Q: The target is a DUF551 domain-containing protein from Erwiniaceae, with this sequence: MLKSFKWVEVGGDIPSDVLSTAYETGAGRVICAVCEVDEALQGVGFPRLVWAYLDMDYNGMICRNTGQDISQYVVRWLPVDGAA

The starting minibinder is: MDEEDKEKLKKILKKASKEMKKILEKYELDSEDFNEALEKIVEKHKDEIIKILKKNGIEIEESDETLAKIVLMAYDIDQNGGDFLKFFQ

Backbone model:
């Protein structure tokens, strides 16, 4: 049972155990995440799930593959291990 | 990881990705139905995934949550391109 699988809703508070997964990079402090994107972004060819970085300094979600800020399209996200 | 094992792992993860695409069309991500369906994908593939990773000296936590995250990331890579081996670095 995947009961500990906790998606973070956009607009809600980020749990403290999720915040602790943030790590430093050359470009700032980030959390690595799989993001569910809304139908508008899917309609232009993005898959429903996108690998992204949450940039803790600028509070933006940046698509790993395109470099675009996709924050306004993210519905919920799942933190993954920061080594990715 | 040697080339034979890379290809075996890629095949397994591509198959899991296709199964993942089907359940994403049916269920909401935060639903019990989605979680149960994802568990079935994990159960189907986890032993061979773990076997290949152990053979190649790659340690992961052998939990259903970790394997489910691997399947989710495999779906993203299959859709967008990229290298599955980056999960294990």
């Amino acid at each position: 049972m995947l009961k500990s699988f906790k998606w973070v809703e956009v607009g809600g508070d980020i749990p403290s155990d999720v915040l602790s997964t943030a790590y430093e990079t050359g470009a700032g402090r980030v959390i690595c995440a799989v993001c569910e994107v809304d139908e508008a972004l899917q309609g232009v060819g993005f898959p429903r799930l996108v690998w992204a970085y949450l940039d803790m300094d600028y509070n933006g979600m940046i698509c790993r593959n395109t470099g675009q800020d996709i924050s306004q399209y993210v519905v919920r996200w799942l933190p993954v291990d920061g080594a990715a | 990881m040697d080339e034979e094992d890379k290809e075996k792992l890629k095949k397994i993860l591509k198959k899991a990705s296709k199964e993942m695409k089907k359940i994403l069309e049916k269920y909401e991500l935060d639903s019990e139905d989605f979680n149960e369906a994802l568990e079935k994908i994990v159960e189907k593939h986890k032993d061979e995934i773990i076997k290949i990773l152990k053979k190649n000296g790659i340690e992961i936590e052998e939990s259903d949550e970790t394997l489910a995250k691997i399947v989710l990331m495999a779906y993203d890579i299959d859709q967008n391109g990229g290298d599955f081996l980056k999960f294990f670095q």

A: All structures and binding effects discussed here are computed, not measured.

Q: What does methionine in place of Leu72, in the binder's third helix, do?

A: The starting design has no reliable placement on the target, so Leu72 has no known partners. Predicted binding is unchanged, and the placement stays uncertain. The starting design remains the parent, the best so far and the base for further mutations.

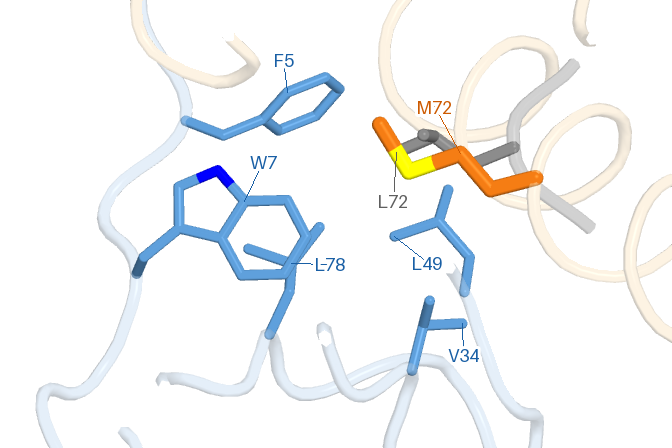
Methionine in place of Leu72 (old side chain gray, new orange), with target Trp7, Val34, Leu49 and Leu78 in blue. These views use one predicted model apiece and draw its polar contacts as dashes; a bond that most other predictions lack is treated as absent in the text.

Q: And valine in place of the loop residue Leu29, with tyrosine in place of Glu39 in helix 2?

A: Neither old residue has known contacts. Predicted binding is stronger, and this becomes the parent. A defined complex appears: Val29 rests against target Trp7, Glu36 and Arg76, with a backbone hydrogen bond to Trp7. Tyr39 lies against target Leu2, Lys3 and Phe5 and hydrogen-bonds to the Lys3 backbone. A ring plausibly suits that largely nonpolar patch better than a carboxylate, though either mutation could be responsible.

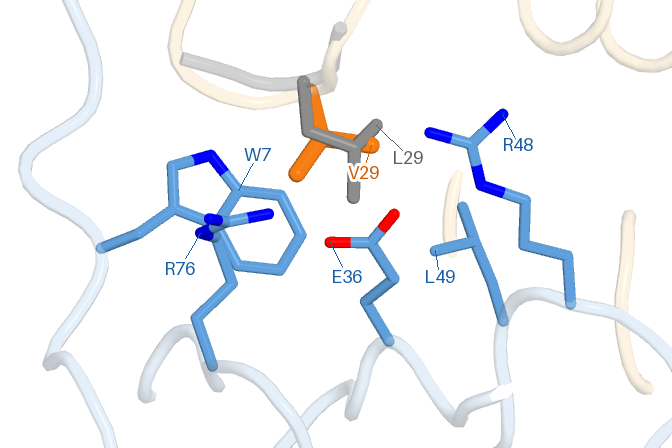
Valine in place of Leu29, with target Trp7, Glu36 and Arg76.

Q: What about glycine in place of Glu59 and lysine in place of Asp76?

A: Glu59, in a loop, only grazes target Ala84. Asp76, in helix 3, sits against target Val50 and Trp51 and hydrogen-bonds to Asn65. The design scores far below the parent and loses its defined placement. Lysine's length and reversed charge may disrupt the Asp76 site, but glycine could contribute.

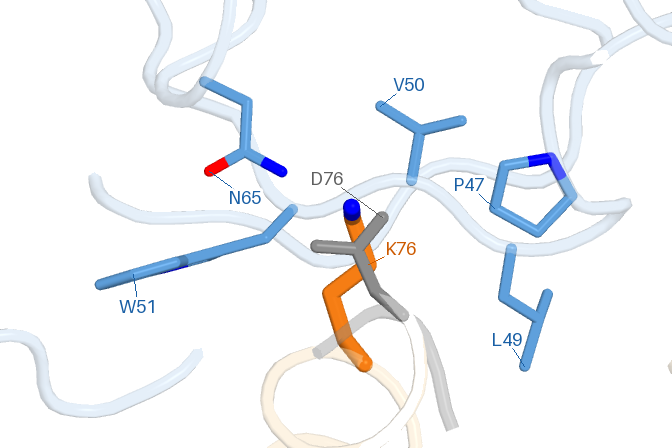
Lysine in place of Asp76, with target Val50, Trp51 and Asn65.

Q: Suppose the only mutation is histidine in place of Asp76?

A: This replaces the same partner of target Val50, Trp51 and Asn65. Predicted binding is much weaker, with no dependable complex. Here position 76 alone is responsible, suggesting that the site needs a small, negatively charged hydrogen-bond acceptor.

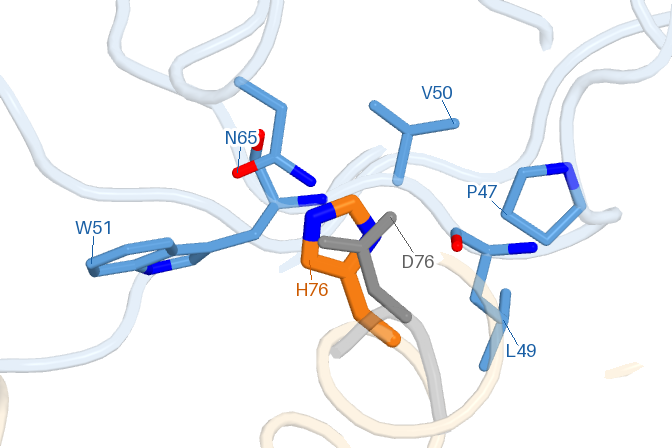
Histidine in place of Asp76, with target Val50, Trp51 and Asn65.

Q: How does phenylalanine in place of both Leu24 and Leu72 fare?

A: Leu24, in helix 1, touches target Arg48 and Leu49 and makes a backbone hydrogen bond to Arg48. Leu72 touches target Val34. The pair is expected to hurt badly. The binder no longer settles in one position, perhaps because a rigid ring crowds one or both sites.

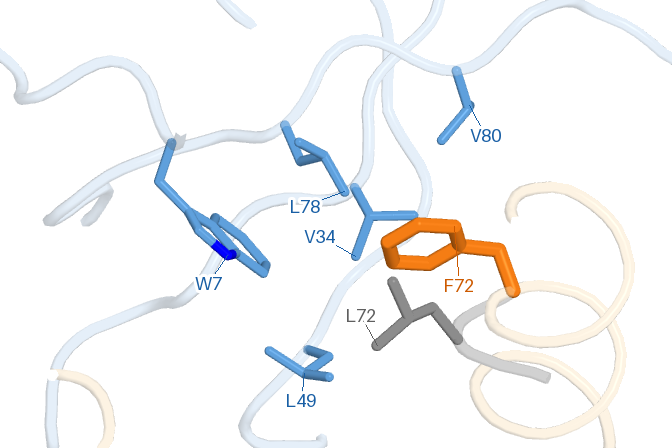
Phenylalanine in place of Leu72, overlaid on the parent's pose, with target Val34, Leu49 and Leu78.

Q: What about isoleucine in place of both Val29 and Tyr39?

A: Val29 meets target Trp7, Glu36 and Arg76, while Tyr39 covers target Leu2, Lys3 and Phe5. Predicted binding is weaker, and the placement becomes uncertain. Isoleucine lacks tyrosine's ring and hydroxyl and is bulkier than valine, so either change might be the cause.

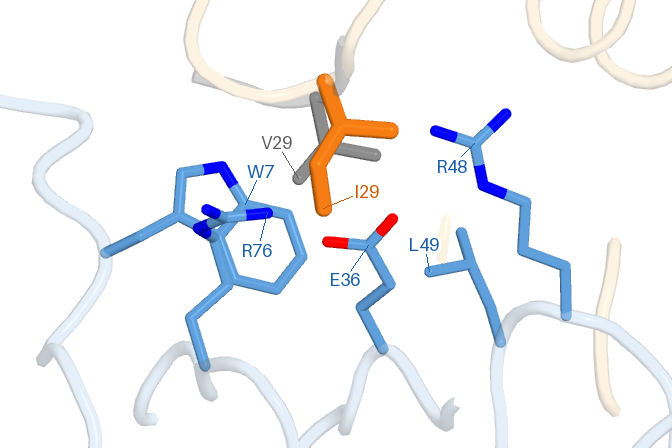
Isoleucine in place of Val29, with target Trp7, Glu36 and Arg76.

Q: And arginine in place of Glu65, with methionine in place of Leu72?

A: In helix 3, Glu65 touches target Phe5 and Leu72 touches target Val34. The design scores level with the parent, which stays. Arg65 keeps Phe5 and hydrogen-bonds to the target backbone at Ser4, Ala83 and Ala84. Met72 reaches target Trp7, Val34, Leu49 and Leu78. The contacts don't explain why these additions bring no gain.

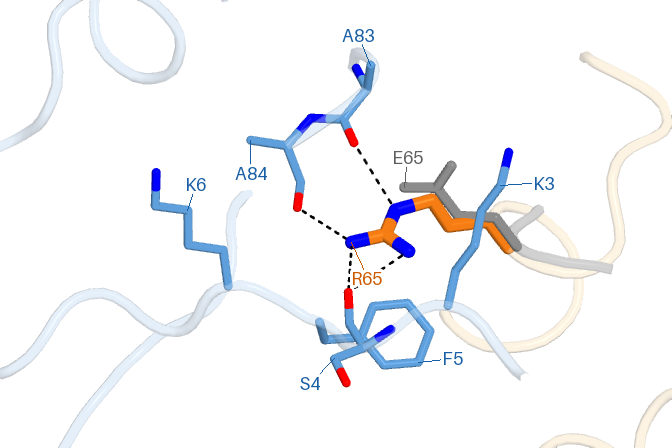
Arginine in place of Glu65, with target Ser4, Phe5, Ala83 and Ala84.

Q: What happens with tyrosine in place of Leu24 and leucine in place of Ile77?

A: Leu24 lies against target Arg48 and Leu49, and Ile77, in helix 3, against target Trp51. The mutations are predicted to weaken binding sharply, leaving no trustworthy complex. A ring at 24 again accompanies a loss, which hints at crowding, although it is not tested alone.

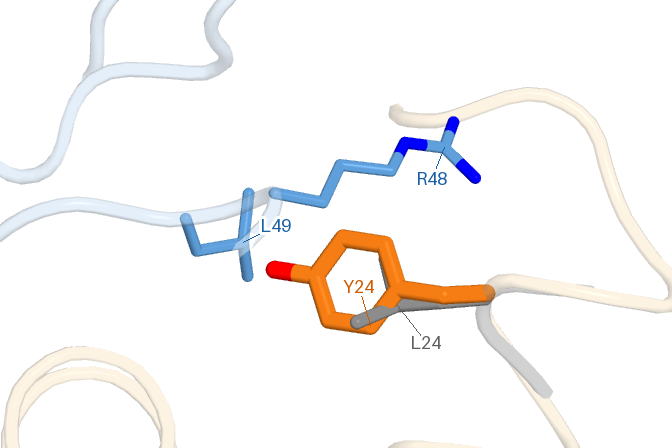
Tyrosine in place of Leu24, overlaid on the parent's pose, with target Arg48 and Leu49.

Q: What about aspartate in place of Leu72 and serine in place of Gln79?

A: Leu72 contacts target Val34, and Gln79, further along helix 3, contacts target Pro47. The design scores far below the parent and has no clear placement. Burying a charge among nonpolar target residues is probably costly, and serine may also be too short to reach Pro47.

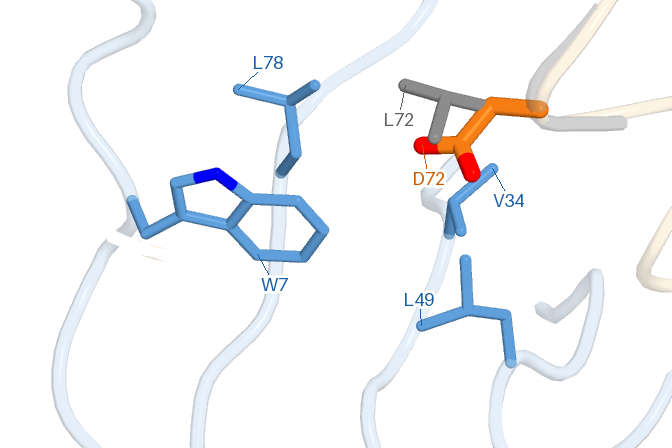
Aspartate in place of Leu72, overlaid on the parent's pose, with target Val34, Leu49 and Leu78.

Q: And methionine in place of both Leu72 and Asn80?

A: Leu72 touches target Val34, while Asn80, in helix 3, touches target Pro47 and Asn65. Predicted binding is stronger, making this the parent. Met72 spreads across target Trp7, Val34, Leu49 and Leu78, and Met80 adds target Phe46. Binder Asn35 also gains a hydrogen bond to the target's Lys3 backbone. Flexible nonpolar chains probably fit these surfaces well. Earlier designs with Met72 show no gain, which points toward Met80 or the combination without settling it.

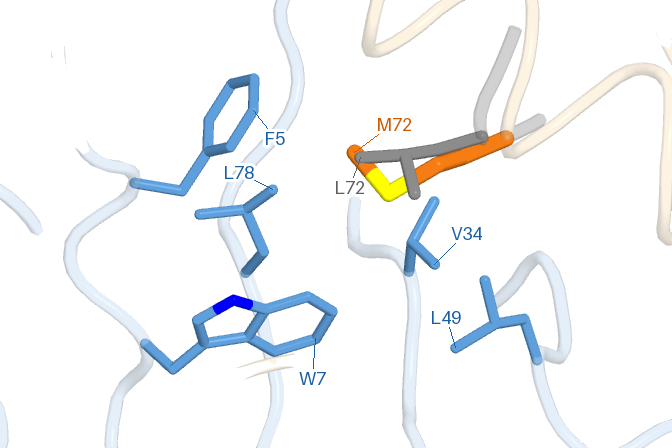
Methionine in place of Leu72, with target Trp7, Val34, Leu49 and Leu78.

Q: How about phenylalanine in place of Leu24 and glutamine in place of Glu65?

A: Leu24 contacts target Arg48 and Leu49, and Glu65 contacts target Phe5. This is expected to hurt. Both new residues keep those contacts, but binder Met72 trades target Val34 for Phe5. The ring may nudge the binder out of register, though glutamine's share is unknown.

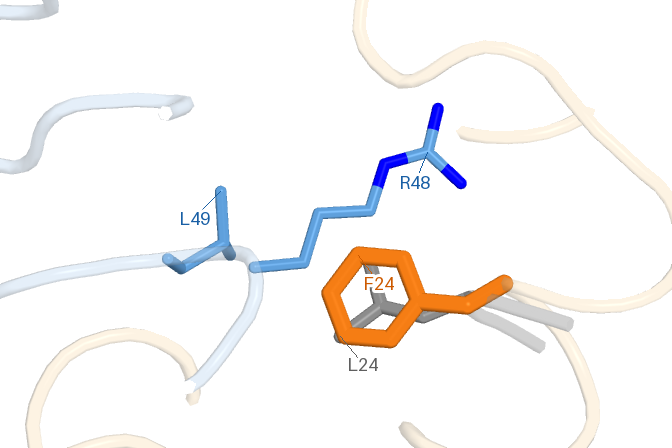
Phenylalanine in place of Leu24, with target Arg48 and Leu49.

Q: What about methionine in place of Glu28 and serine in place of Ala68?

A: Glu28, in a loop, forms a salt bridge with target Arg48, despite lying near the like-charged target Glu36. Ala68, in helix 3, rests on target Phe5. Predicted binding is much weaker, and no reliable arrangement emerges. Losing the salt bridge or putting a hydroxyl against Phe5 could each account for it.

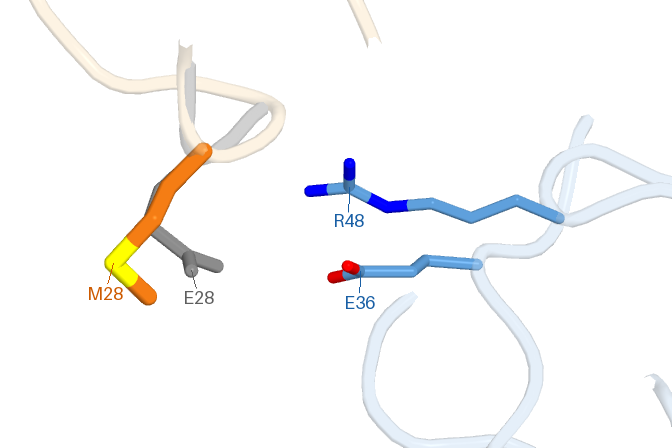
Methionine in place of Glu28, overlaid on the parent's pose, with target Glu36 and Arg48.

Q: And tryptophan in place of Lys69?

A: Lys69, in helix 3, lies along target Phe5, Leu78 and Val80 and hydrogen-bonds to the Pro79 backbone. The design scores far below the parent, with its placement unresolved. Lysine's slim chain and polar tip seem to suit this spot, where a broad indole probably cannot fit.

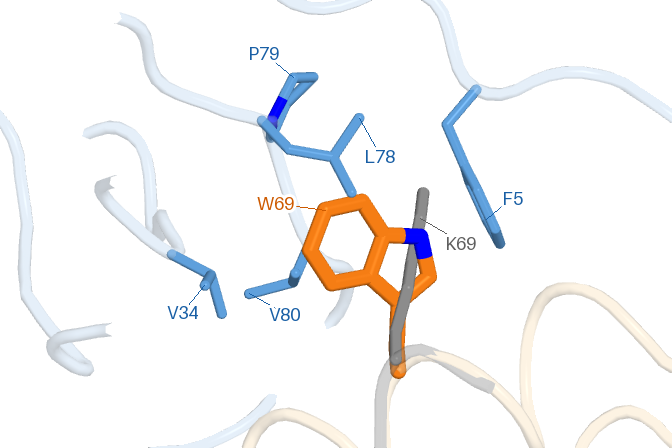
Tryptophan in place of Lys69, overlaid on the parent's pose, with target Phe5, Leu78, Pro79 and Val80.

Q: What does aspartate in place of Glu32 do?

A: Glu32, in helix 2, has no lasting contact with the target. Predicted binding is about the same, so the parent stays. Asp32 just brushes target Ser4, and binder Asn35 loses its hydrogen bond. This peripheral position seems to accept either acid.

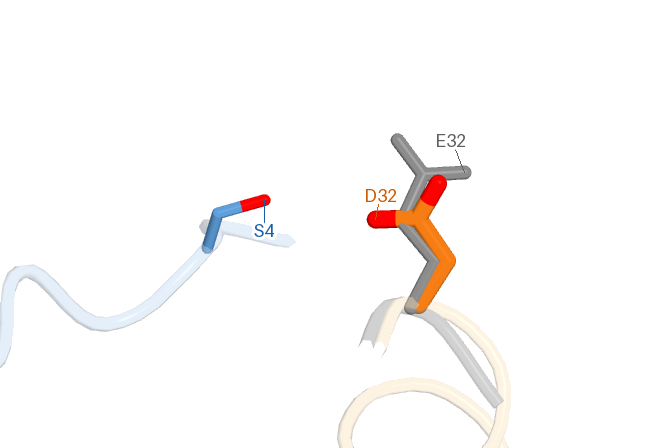
Aspartate in place of Glu32, with target Ser4.

Q: And glutamate in place of Asp30, with leucine in place of Ile77?

A: Asp30, in a loop, forms a salt bridge with target Arg76 close to target Glu9, and Ile77 touches target Trp51. The design ties with the parent and is not kept. Glu30 retains the bridge, though now also near target Glu36, and Leu77 retains Trp51. Preserved chemistry likely explains the tie, and it casts more suspicion on Tyr24 in the earlier pairing with Leu77.

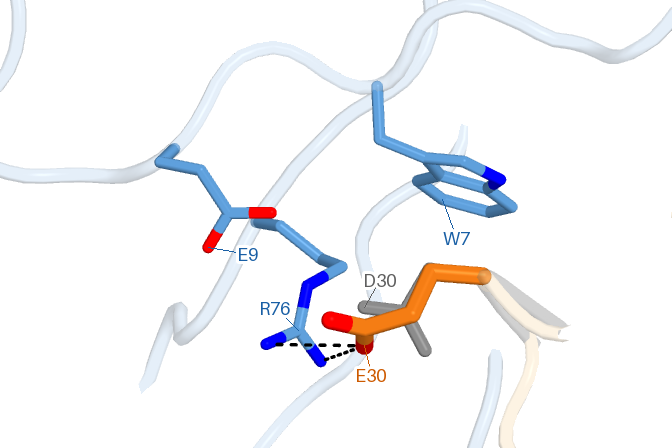
Glutamate in place of Asp30, with target Glu9 and Arg76.

Q: What about aspartate in place of Asn35?

A: Asn35, in helix 2, hydrogen-bonds to the backbone of target Lys3. The mutation is predicted to strengthen binding and is carried forward. Asp35 bonds to the backbone of target Phe5 instead. A carboxylate is a good acceptor for a backbone NH, and the positive charge of nearby Lys3 may help.

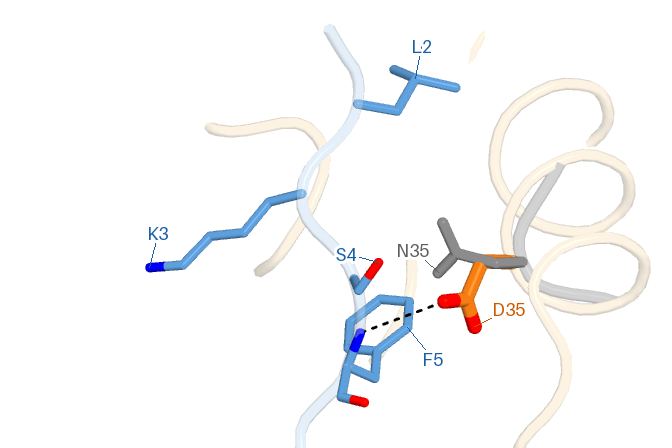
Aspartate in place of Asn35, with target Lys3, Ser4 and Phe5.

Q: And isoleucine in place of Met73?

A: Met73, in helix 3, touches target Trp51 and Val80. The design scores above the parent and replaces it. Ile73 keeps both partners and adds target Val34, while binder Phe87 gains contact with target Ala84. The branched, less flexible side chain probably fills this nonpolar patch more snugly.

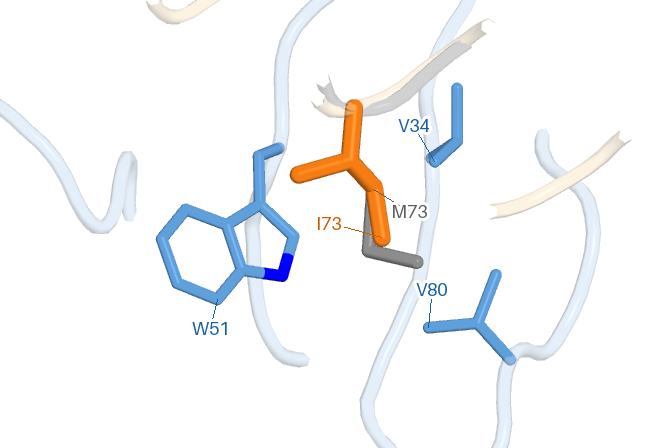
Isoleucine in place of Met73, with target Val34, Trp51 and Val80.

Q: What about glutamine in place of Glu28 and asparagine in place of Tyr75?

A: Glu28 pairs with the charge of target Arg48, and Tyr75, in helix 3, covers target Pro47 and Leu49. Predicted binding is weaker, so the parent stays. Gln28 makes only slight contact with Arg48, and Asn75 hardly reaches Pro47. The lost salt bridge and the lost ring packing may both matter.

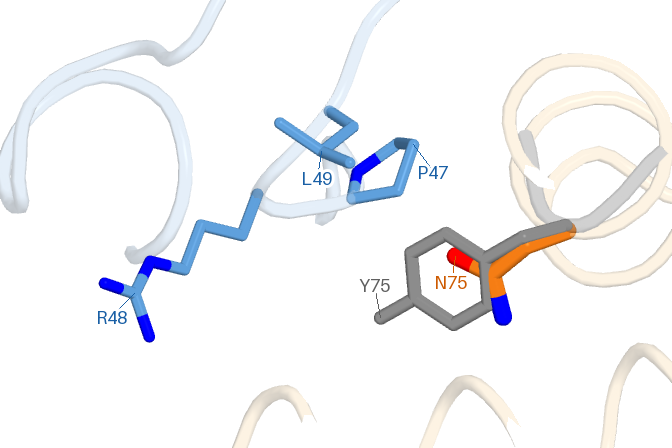
Asparagine in place of Tyr75, with target Pro47 and Leu49.

Q: Which design is best overall?

A: The one carrying Val29, Asp35, Tyr39, Met72, Ile73 and Met80. It has a confidently modelled interface and far stronger predicted binding than the start. Its sequence is: MDEEDKEKLKKILKKASKEMKKILEKYEVDSEDFDEALYKIVEKHKDEIIKILKKNGIEIEESDETLAKIVMIAYDIDQMGGDFLKFFQ

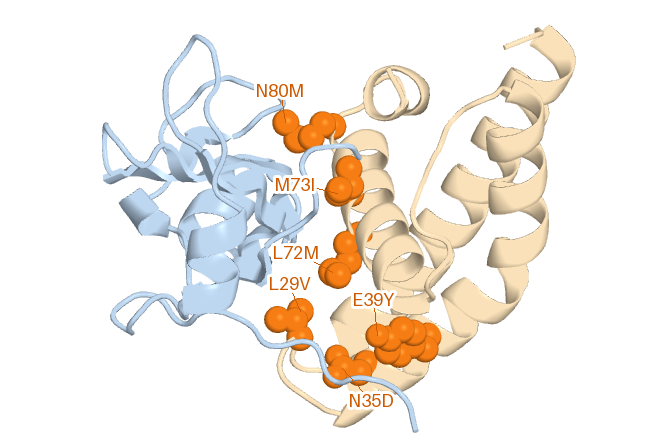
The final complex, with the target pale blue, the binder pale orange and side chains that differ from the start as orange spheres.

Q: What does this target want from a binder?

A: The predictions favor a helix laying nonpolar side chains across the target's strands and neighboring loops: flexible Met72 against target Trp7, Val34, Leu49 and Leu78, branched Ile73 against Val34, Trp51 and Val80, and Tyr75 and Met80 around Pro47. Binder Tyr39 and Ala68 cover target Phe5, and compact Val29 meets target Trp7.

They also favor well-placed polar groups: binder Asp76 bonding to target Asn65 and the Trp51 backbone, Asp35 to the Phe5 backbone, and slender Lys69 to the Pro79 backbone. Acids at binder positions 28 and 30 pair with target Arg48 and Arg76.

The clearest things to avoid are histidine at binder position 76 and tryptophan at 69. On the less certain evidence of paired mutations, the predictions also disfavor lysine at 76, rings at 24, a ring or an acid at 72, and removing the charge at 28.